# Nanobody edits at an acidic loop site on glutathione S-transferase

A strand phenylalanine bordered by aspartate- and glutamate-bearing loops marked the site on glutathione S-transferase from Actinomycetes, a site that offered a binder both greasy and charged surface. The binder was a nanobody, and each mutant was built on the best design so far, called the current lead. All structures and outcomes here were computed, not measured: a structure prediction model scored each interface, and an edit's effect was read from the difference between scores.

Target sequence: MTTILHLALPEDWEAARATGTYTASTRGATIAQQGFMHASYDADQALRVHAFAYAGRPDVVITELDVGALAAAGLTVRAEPGDPSDPESERFPHVYGGDVPIALMSVRPGGLEALRAGLVPGPDADPLP

Starting nanobody sequence: QVQLVESGGGLVQAGGTLKLSCAASGSISSFWSMAWYRQAPGKQRELVASIFFTGSTTYADSVKGRFTISKDNAENTLYLRMNSLKPEDTAVYYCKATELVDGTYTNYWGQGTQVTVSS

Backbone model:
Amino acid sequence: MTTILHLALPEDWEAARATGTYTASTRGATIAQQGFMHASYDADQALRVHAFAYAGRPDVVITELDVGALAAAGLTVRAEPGDPSDPESERFPHVYGGDVPIALMSVRPGGLEALRAGLVPGPDADPLP
Amino acid sequence: QVQLVESGGGLVQAGGTLKLSCAASGSISSFWSMAWYRQAPGKQRELVASIFFTGSTTYADSVKGRFTISKDNAENTLYLRMNSLKPEDTAVYYCKATELVDGTYTNYWGQGTQVTVSS
């Protein structure tokens, strides 16, 4: 079973808990605006997204989504280049099919700090954020 | 309103080395991606190398193993080290930076620097 990660701002997560449906994609964009929910394959990728797009928000909620459970709910995960002008650029999982029912999202305990503590950088990897 | 200024081009013998620089007017750590493109006379502009905000890099097949893209966030400068240059590398080389703000991509281009490789 394949699990992907999504970084949620606390205010977006709390709004989703109230309605049952999560509507944000990357910081500053909704799923409706972007056409998909942006996600990450692993902790290293998620931490790099945090450093770039969520600077100043150490309070992000780390959510997990099961690719199989998404598919069963009619939501499709596509591996797509992060830079549309470079088809060889690093790929990210994008969740298509609309806003995401909160029941398909699980909170990983310990937030950003726990995610960071579990990483061991590879010998050629960029420094951790 | 980002300005990109390339330098380091020139005339070089085949087998030679050049290092191109692209100085940005703002912080390059905020760019989604940066890249080098080139355009030879009568040809379309082509991607040579790119570097993504995660630090991952890509290269055109024609330059793999010979060219290296890198950046220095402290100097706000993108580099292209070109080794083992061939006459077919002759082109105008352009620096590109891409911003992603609120789901919108904005591309900035430099004016280009000429690289000429003589046989």
């Amino acid at each position: 079973m394949t699990t992907i990660l999504h970084l949620a701002l606390p205010e977006d997560w709390e709004a989703a808990r109230a309605t049952g449906t999560y509507t944000a994609s990357t910081r500053g964009a909704t799923i409706a605006q972007q056409g998909f929910m942006h996600a990450s394959y692993d902790a290293d990728q998620a931490l790099r997204v945090h450093a770039f797009a969520y600077a100043g928000r150490p309070d992000v909620v780390i959510t997990e989504l099961d690719v199989g459970a998404l598919a069963a709910a009619g939501l499709t995960v596509r591996a797509e280049p992060g830079d549309p002008s470079d088809p060889e650029s690093e790929r990210f999982p994008h969740v298509y099919g609309g806003d995401v029912p909160i029941a398909l999202m699980s909170v990983r305990p310990g937030g950003l700090e726990a995610l960071r503590a579990g990483l061991v950088p590879g010998p050629d990897a960029d420094p951790l954020p | 309103q980002v300005q990109l200024v390339e330098s380091g081009g020139g005339l070089v013998q085949a087998g030679g080395t050049l290092k191109l620089s692209c100085a940005a007017s703002g912080s390059i750590s905020s760019f989604w991606s940066m890249a080098w493109y080139r355009q030879a006379p009568g040809k379309q502009r082509e991607l040579v190398a790119s570097i993504f905000f995660t630090g991952s890099t890509t290269y055109a097949d024609s330059v793999k193993g010979r060219f290296t893209i890198s950046k220095d966030n402290a100097e706000n400068t993108l580099y292209l080290r070109m080794n083992s240059l061939k006459p077919e590398d002759t082109a105008v080389y352009y620096c590109k930076a891409t911003e992603l703000v609120d789901g919108t991509y904005t591309n900035y281009w430099g004016q280009g620097t000429q690289v000429t490789v003589s046989s």

Residues were numbered sequentially along each chain. In the starting model, the nanobody's second loop (CDR2) covered the strand residue, target Phe92, and reached the nearby acids. Binder Phe53 packed against target Val49, Phe52 and Phe92, while binder Thr54 bridged target Arg48 and Glu90. Binder Ser50 and Thr58 hydrogen-bonded to target Asp86. The first loop (CDR1) met target Phe52, Gly82 and Asp83, and the third (CDR3) reached target Pro84 and Ser85.

## 1. Lys96→Gln and Asp102→Tyr

Both edits fell in CDR3. Binder Lys96 hydrogen-bonded to target Ser85, and binder Asp102 lay lightly against target Arg27, Gly28 and Ala29. The first replaced a charged side chain with a neutral amide; the second replaced a small acid with a bulky aromatic.

The mutant was predicted to be strongly damaging, and the starting design remained the current lead. The model gave no reliable placement for either new side chain. Asp102→Tyr removed a negative charge that may have suited nearby Arg27, but the paired edits could not be separated.

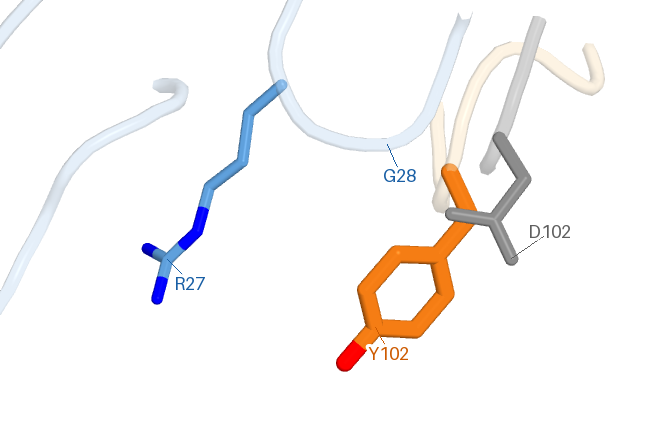
Close-up of binder Asp102→Tyr near target Arg27 and Gly28, with the old side chain gray, the new one orange and target residues blue. The close-ups each come from a single predicted structure, whose polar contacts are dashed; some don't hold up in repeat predictions, and the text doesn't count them.

## 2. Thr58→Ser and Thr104→Ile

At the end of CDR2, binder Thr58 hydrogen-bonded to target Asp86 and packed against Asp86 and Glu88. Serine kept the hydroxyl but dropped a methyl group. Binder Thr104, in CDR3, had no steady target contact; isoleucine made it nonpolar.

This mutant was a poorer predicted binder, so neither edit was kept. Its interface could not be modelled with confidence. The missing methyl may have cost some packing at position 58, though the companion edit left that unproven.

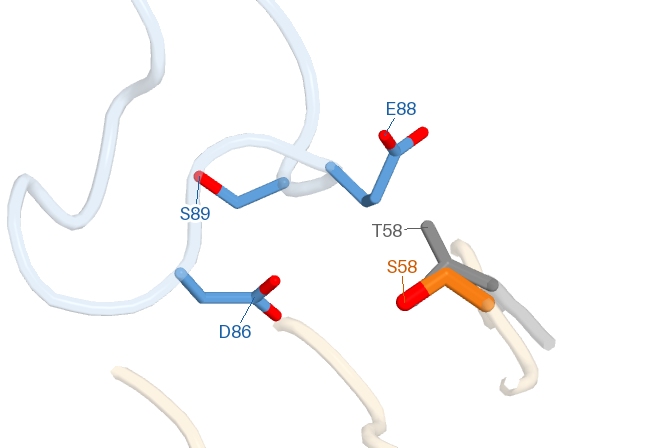
Close-up of binder Thr58→Ser near target Asp86, Glu88 and Ser89.

## 3. Ser30→Thr and Ser33→Glu

These edits were in CDR1. Binder Ser30 sat at the margin, with only slight contact to target Phe52. Binder Ser33 hydrogen-bonded to target Asp83, and glutamate put a longer, negatively charged side chain in its place.

The mutant was predicted to diminish binding greatly, and the current lead was unchanged. No trustworthy arrangement emerged for the edited loop. A likely contributor was repulsion between the new glutamate and target Asp83.

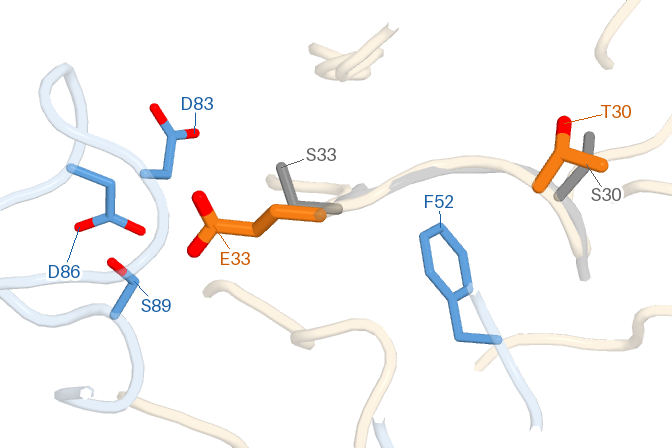
Close-up of binder Ser33→Glu and Ser30→Thr near target Phe52, Asp83, Asp86 and Ser89.

## 4. Leu100→Phe

Binder Leu100, in CDR3, had no steady contact with the target. This single edit exchanged its aliphatic side chain for a larger aromatic one.

It was predicted to boost binding by a large margin, and Phe100 entered the current lead. The new side chain packed against target Thr26, Ala29 and Gln34. Elsewhere, binder Phe52 lost its packing on target Glu90, and binder Phe53 lost its packing on target Phe92. The added aromatic surface probably more than repaid those losses.

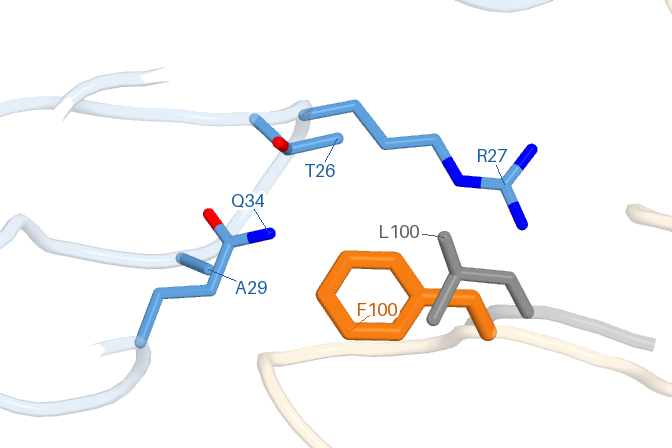
Close-up of binder Leu100→Phe near target Thr26, Arg27, Ala29 and Gln34.

## 5. Phe52→Leu and Thr104→Ile

In the current lead, binder Phe52 in CDR2 packed against target Gly82, Asp83 and Phe92. Leucine was smaller but still nonpolar. The Thr104→Ile edit from the second mutant returned alongside it, at a position still without steady target contact.

The pair was predicted to be advantageous, and both edits were carried forward. Leu52 kept Gly82 and Phe92 but not Asp83, while binder Phe53 regained target Phe92. A smaller nonpolar side chain apparently sufficed at position 52, but the gain could not be assigned to either edit alone.

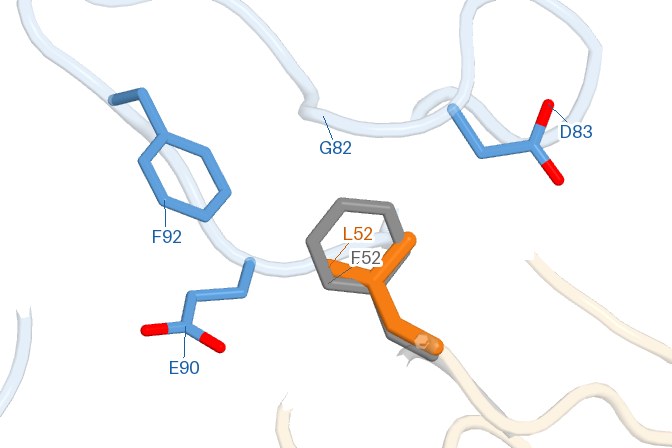
Close-up of binder Phe52→Leu near target Gly82, Asp83, Glu90 and Phe92.

## 6. Thr54→Ile and Asp102→Glu

Binder Thr54, in CDR2, made a backbone hydrogen bond to target Arg48, hydrogen-bonded to Glu90 and packed against both. Isoleucine removed its hydroxyl. In CDR3, Asp102→Glu lengthened an acid that lightly met target Gly28, Ala29 and Gln33.

The mutant underperformed badly in silico, leaving the current lead in place. Ile54 packed against target Arg48, Val49 and Phe92 but made neither hydrogen bond. Binder Ser56 picked up a hydrogen bond to Glu90, whereas Trp32, Phe53 and Phe100 each lost a packing contact. Glu102 kept the same light touches. Losing a polar group beside charged residues was a plausible cause.

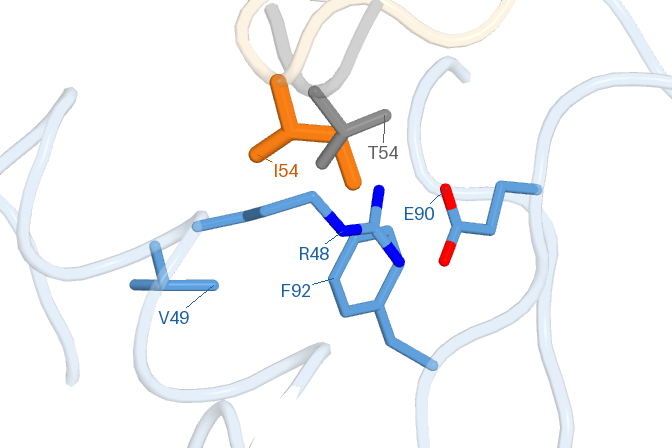
Close-up of binder Thr54→Ile near target Arg48, Val49, Glu90 and Phe92.

## 7. Phe53→Trp and Thr58→Asn

Binder Phe53 packed against target Val49, Phe52 and Phe92, and tryptophan enlarged that aromatic group. Binder Thr58 still hydrogen-bonded to target Asp86 and packed against Asp86 and Glu88; asparagine offered a polar amide instead.

A large loss of binding was predicted, and neither edit advanced. The model did not settle on a dependable pose. Tryptophan's extra bulk may have been poorly accommodated, but position 58 had changed too.

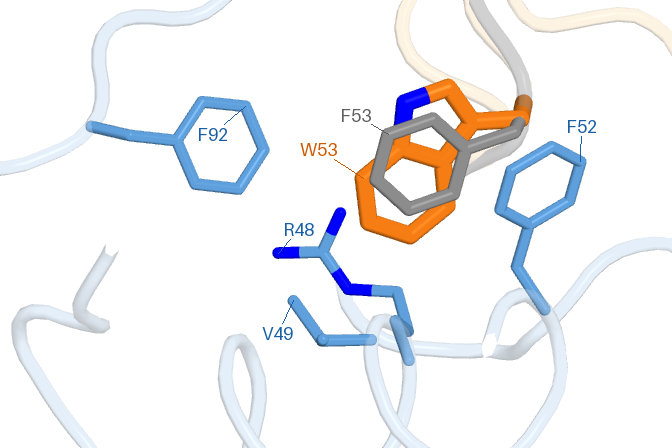
Close-up of binder Phe53→Trp near target Arg48, Val49, Phe52 and Phe92.

## 8. Thr54→Asn and Thr58→Phe

Both edits were in CDR2. Binder Thr54 bonded to target Arg48 and Glu90, and Thr58 served Asp86 and Glu88. Asparagine kept polarity at the first position, while phenylalanine replaced a small hydroxyl-bearing side chain at the second.

This was a far poorer predicted binder, and the current lead stood. Contacts for the new residues could not be assigned reliably. Phe58 could not replace the side-chain hydrogen bonding lost beside the target's acids, which may explain part of the result.

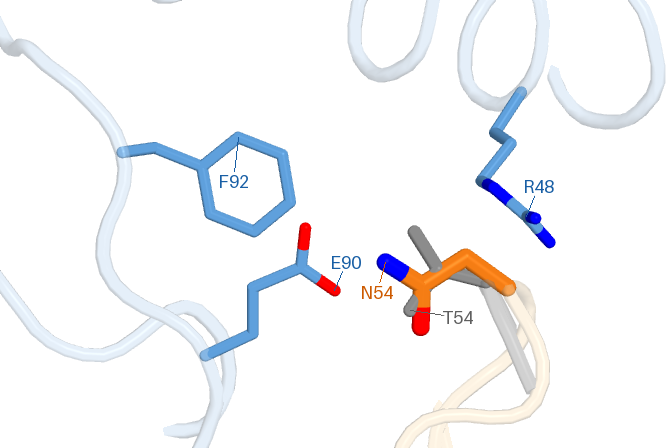
Close-up of binder Thr54→Asn, laid onto the earlier design's pose, near target Arg48, Glu90 and Phe92.

## 9. Ser30→Tyr and Phe53→Ile

Binder Ser30 made only marginal contact with target Phe52, and tyrosine gave it a large aromatic side chain. Binder Phe53 again packed against target Val49, Phe52 and Phe92; isoleucine stayed nonpolar but was not aromatic.

The pair was predicted to be severely damaging and was not carried forward. No firm binding arrangement was found. Loss of aromatic surface at position 53 was a reasonable suspect, with the contribution of Tyr30 unresolved.

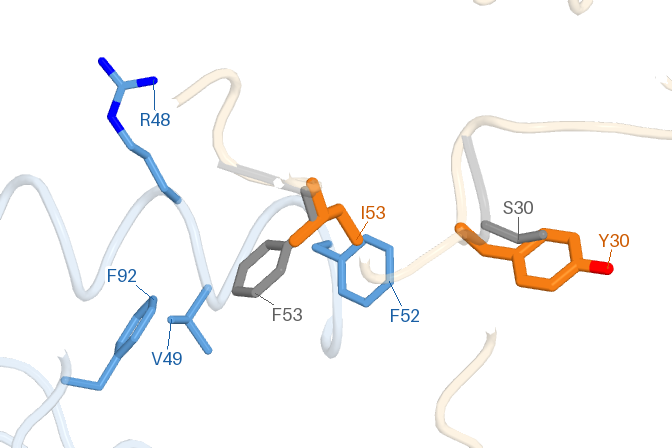
Close-up of binder Phe53→Ile and Ser30→Tyr, laid onto the earlier design's pose, near target Arg48, Val49, Phe52 and Phe92.

## 10. Ser29→Asn and Ser30→Pro

These neighboring CDR1 serines each lay lightly against target Phe52. One became a larger polar residue, the other a nonpolar proline.

The mutant was predicted to be tolerated, with essentially no net change, and the current lead was retained. Asn29 made no steady target contact, while Pro30 now packed against target Phe52. Nonpolar contact there was chemically sensible, yet it brought no predicted advantage.

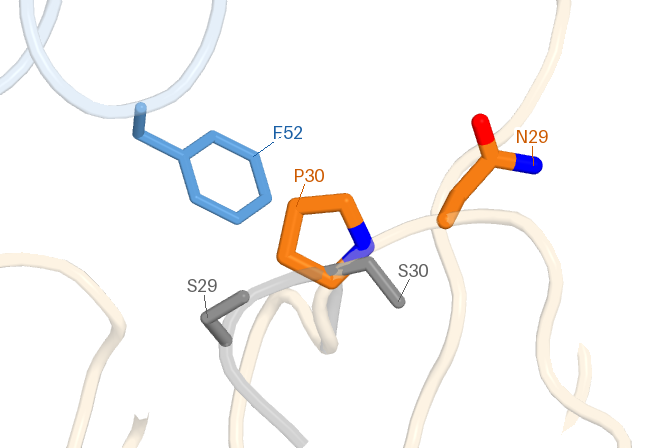
Close-up of binder Ser30→Pro and Ser29→Asn near target Phe52.

## 11. Leu52→Tyr and Phe100→Ile

Both edits altered residues introduced in earlier leads. Binder Leu52 packed against target Gly82 and Phe92, and Phe100 packed against Thr26 and Gln34. Tyrosine brought bulk and a hydroxyl to position 52; isoleucine removed the aromatic ring at position 100.

Predicted binding fell sharply, so Leu52 and Phe100 stayed. The mutant's contacts were too uncertain to interpret. Losing the aromatic surface of Phe100 probably hurt, though Tyr52 may have contributed as well.

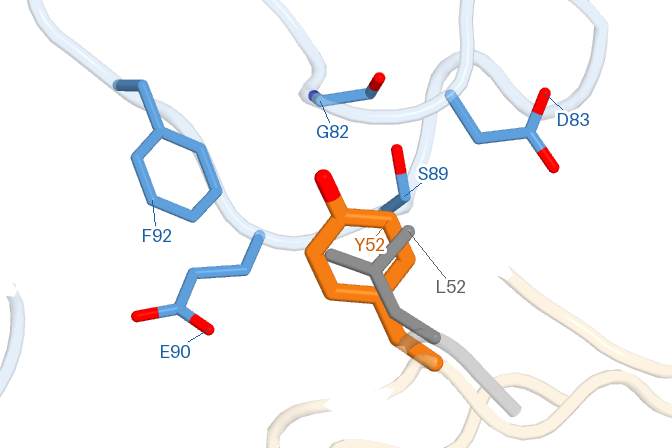
Close-up of binder Leu52→Tyr near target Gly82, Asp83, Ser89, Glu90 and Phe92.

## 12. Thr54→Gln

Here binder Thr54 was changed alone. It still made its backbone hydrogen bond to target Arg48, bonded to Glu90 and packed against both. Glutamine was polar too, but longer and without threonine's hydroxyl.

The edit was predicted to be highly damaging, and Thr54 was kept. Its new contacts could not be modelled confidently. Since nothing else had changed, the loss belonged to this position; polarity alone was evidently not enough, and threonine's compact size may have mattered.

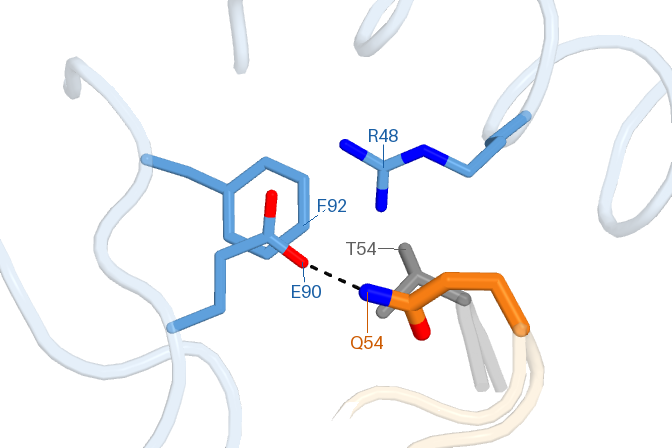
Close-up of binder Thr54→Gln near target Arg48, Glu90 and Phe92.

## 13. Trp32→Lys

Binder Trp32, in CDR1, packed against target Phe52, and its side chain hydrogen-bonded to the backbone of Gly82. Lysine replaced a broad aromatic with a flexible, positively charged chain.

The edit was predicted to be neutral, and the current lead kept Trp32. Lys32 preserved both contacts, while binder Phe53 gained packing on target Arg48. Lysine's long hydrocarbon portion and polar end plausibly let it cover both roles.

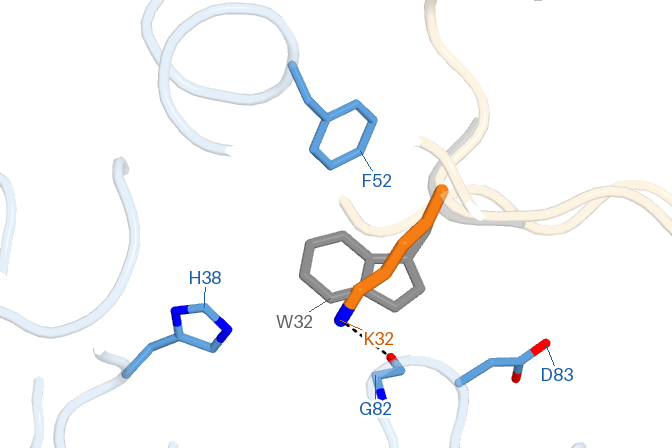
Close-up of binder Trp32→Lys near target His38, Phe52, Gly82 and Asp83.

## 14. Asp102→Asn and Tyr105→Phe

In CDR3, binder Asp102 lightly met target Gly28, Ala29 and Gln33, while Tyr105 packed against Pro84. Asparagine removed a negative charge at similar size; phenylalanine removed a hydroxyl but kept the ring.

The mutant outperformed the current lead in silico, and both edits were adopted. The direct contacts of both residues were unchanged. Binder Thr54 gained packing on target Phe92, and Phe100 gained packing on Ala29. A less polar ring may have suited Pro84 better, but the contacts did not show which edit mattered.

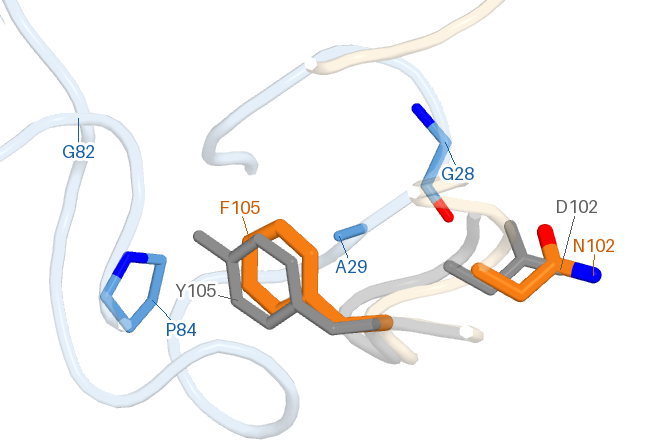
Close-up of binder Asp102→Asn and Tyr105→Phe near target Gly28, Ala29, Gly82 and Pro84.

## 15. Phe31→Leu

Binder Phe31, in CDR1, made only slight contact with target Phe52. Leucine kept the side chain nonpolar but removed its ring.

Predicted binding was essentially unchanged, and the current lead retained Phe31. Leu31 made the same slight contact. With so little engagement at this position, the ring's loss probably had little to disturb.

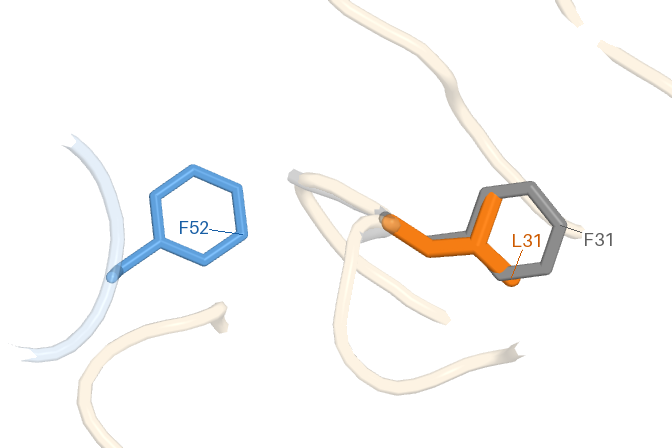
Close-up of binder Phe31→Leu near target Phe52.

## 16. Ser50→Glu and Thr58→His

Binder Ser50 and Thr58, both in CDR2, hydrogen-bonded to target Asp86, and Thr58 also packed against Asp86 and Glu88. Glutamate introduced a negative charge, and histidine a larger ring.

The mutant was predicted to diminish binding heavily, and neither edit was retained. The whole pose shifted, neither new side chain held a steady target contact, and binder Leu52 lost its packing on Asp83. Charge repulsion between Glu50 and target Asp86 was a likely contributor.

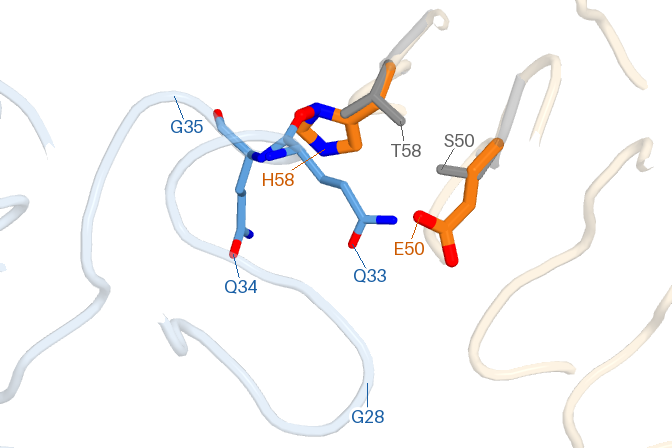
Close-up of binder Thr58→His and Ser50→Glu, with the old binder laid onto the new pose, near target Gly28, Gln33, Gln34 and Gly35.

## 17. Ser29→Ala and Gly103→Lys

Binder Ser29 lay lightly against target Phe52, and alanine removed its hydroxyl. In CDR3, binder Gly103 barely met target Ala29; lysine added a long, charged side chain.

The pair was a much poorer predicted binder, and the current lead was unchanged. Ala29 kept its light contact, and Lys103 packed against target Ala29 and Gln33. However, binder Phe100 lost target Thr26 and Ala29, and Trp32 lost Thr26. The bulk of Lys103 may have disturbed this packing.

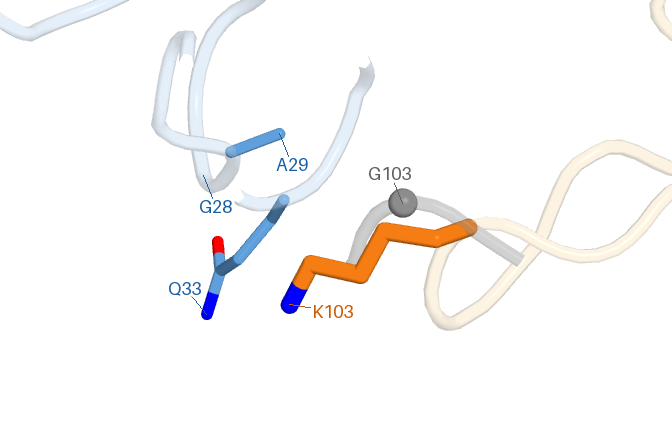
Close-up of binder Gly103→Lys near target Gly28, Ala29 and Gln33.

## Final design

The lead from mutant 14 was the overall best, and it was predicted to bind far better than the starting nanobody. It carried Phe52→Leu, Leu100→Phe, Asp102→Asn, Thr104→Ile and Tyr105→Phe.

Final nanobody sequence: QVQLVESGGGLVQAGGTLKLSCAASGSISSFWSMAWYRQAPGKQRELVASILFTGSTTYADSVKGRFTISKDNAENTLYLRMNSLKPEDTAVYYCKATEFVNGIFTNYWGQGTQVTVSS

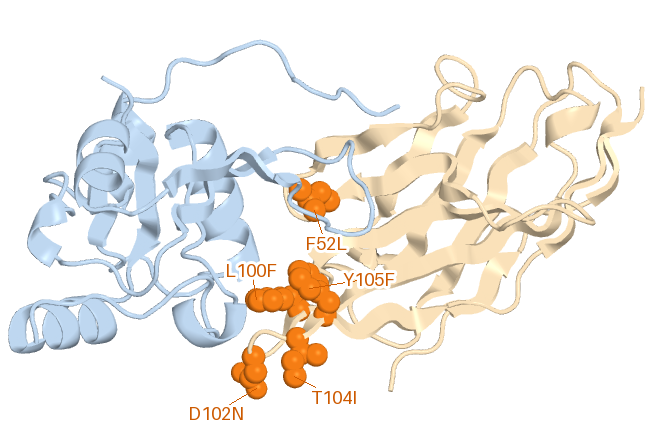
The whole final complex, with the target pale blue, the binder pale orange and side chains that differ from the start shown as orange spheres.

## What this target wants from a binder

The predictions favored an aromatic residue at binder position 100, where phenylalanine alone brought a large gain by packing on target Thr26, Ala29 and Gln34. They also favored phenylalanine at position 53, facing target Val49, Phe52 and Phe92; tryptophan and isoleucine both accompanied large losses, though each was paired. Leucine at 52 and phenylalanine at 105 supplied nonpolar contact in the best design, but their separate benefits were not isolated.

Beside the target's charged residues, small hydroxyl-bearing side chains fared best. Thr54 was the clearest case: glutamine alone was highly damaging, and isoleucine and asparagine appeared in failing pairs. Thr58 was worth keeping near Asp86 and Glu88, as serine, asparagine, phenylalanine and histidine all came with losses, always in pairs. Ser33 and Ser50 suited Asp83 and Asp86, where added negative charge is best avoided. Lys96 merits caution, since its only replacement was also paired.

The CDR1 edge was more forgiving. Position 32 accepted lysine and position 31 accepted leucine without predicted gain, so greater freedom there need not mean greater affinity. Near position 103, added bulk is a risk if it costs the packing of Phe100.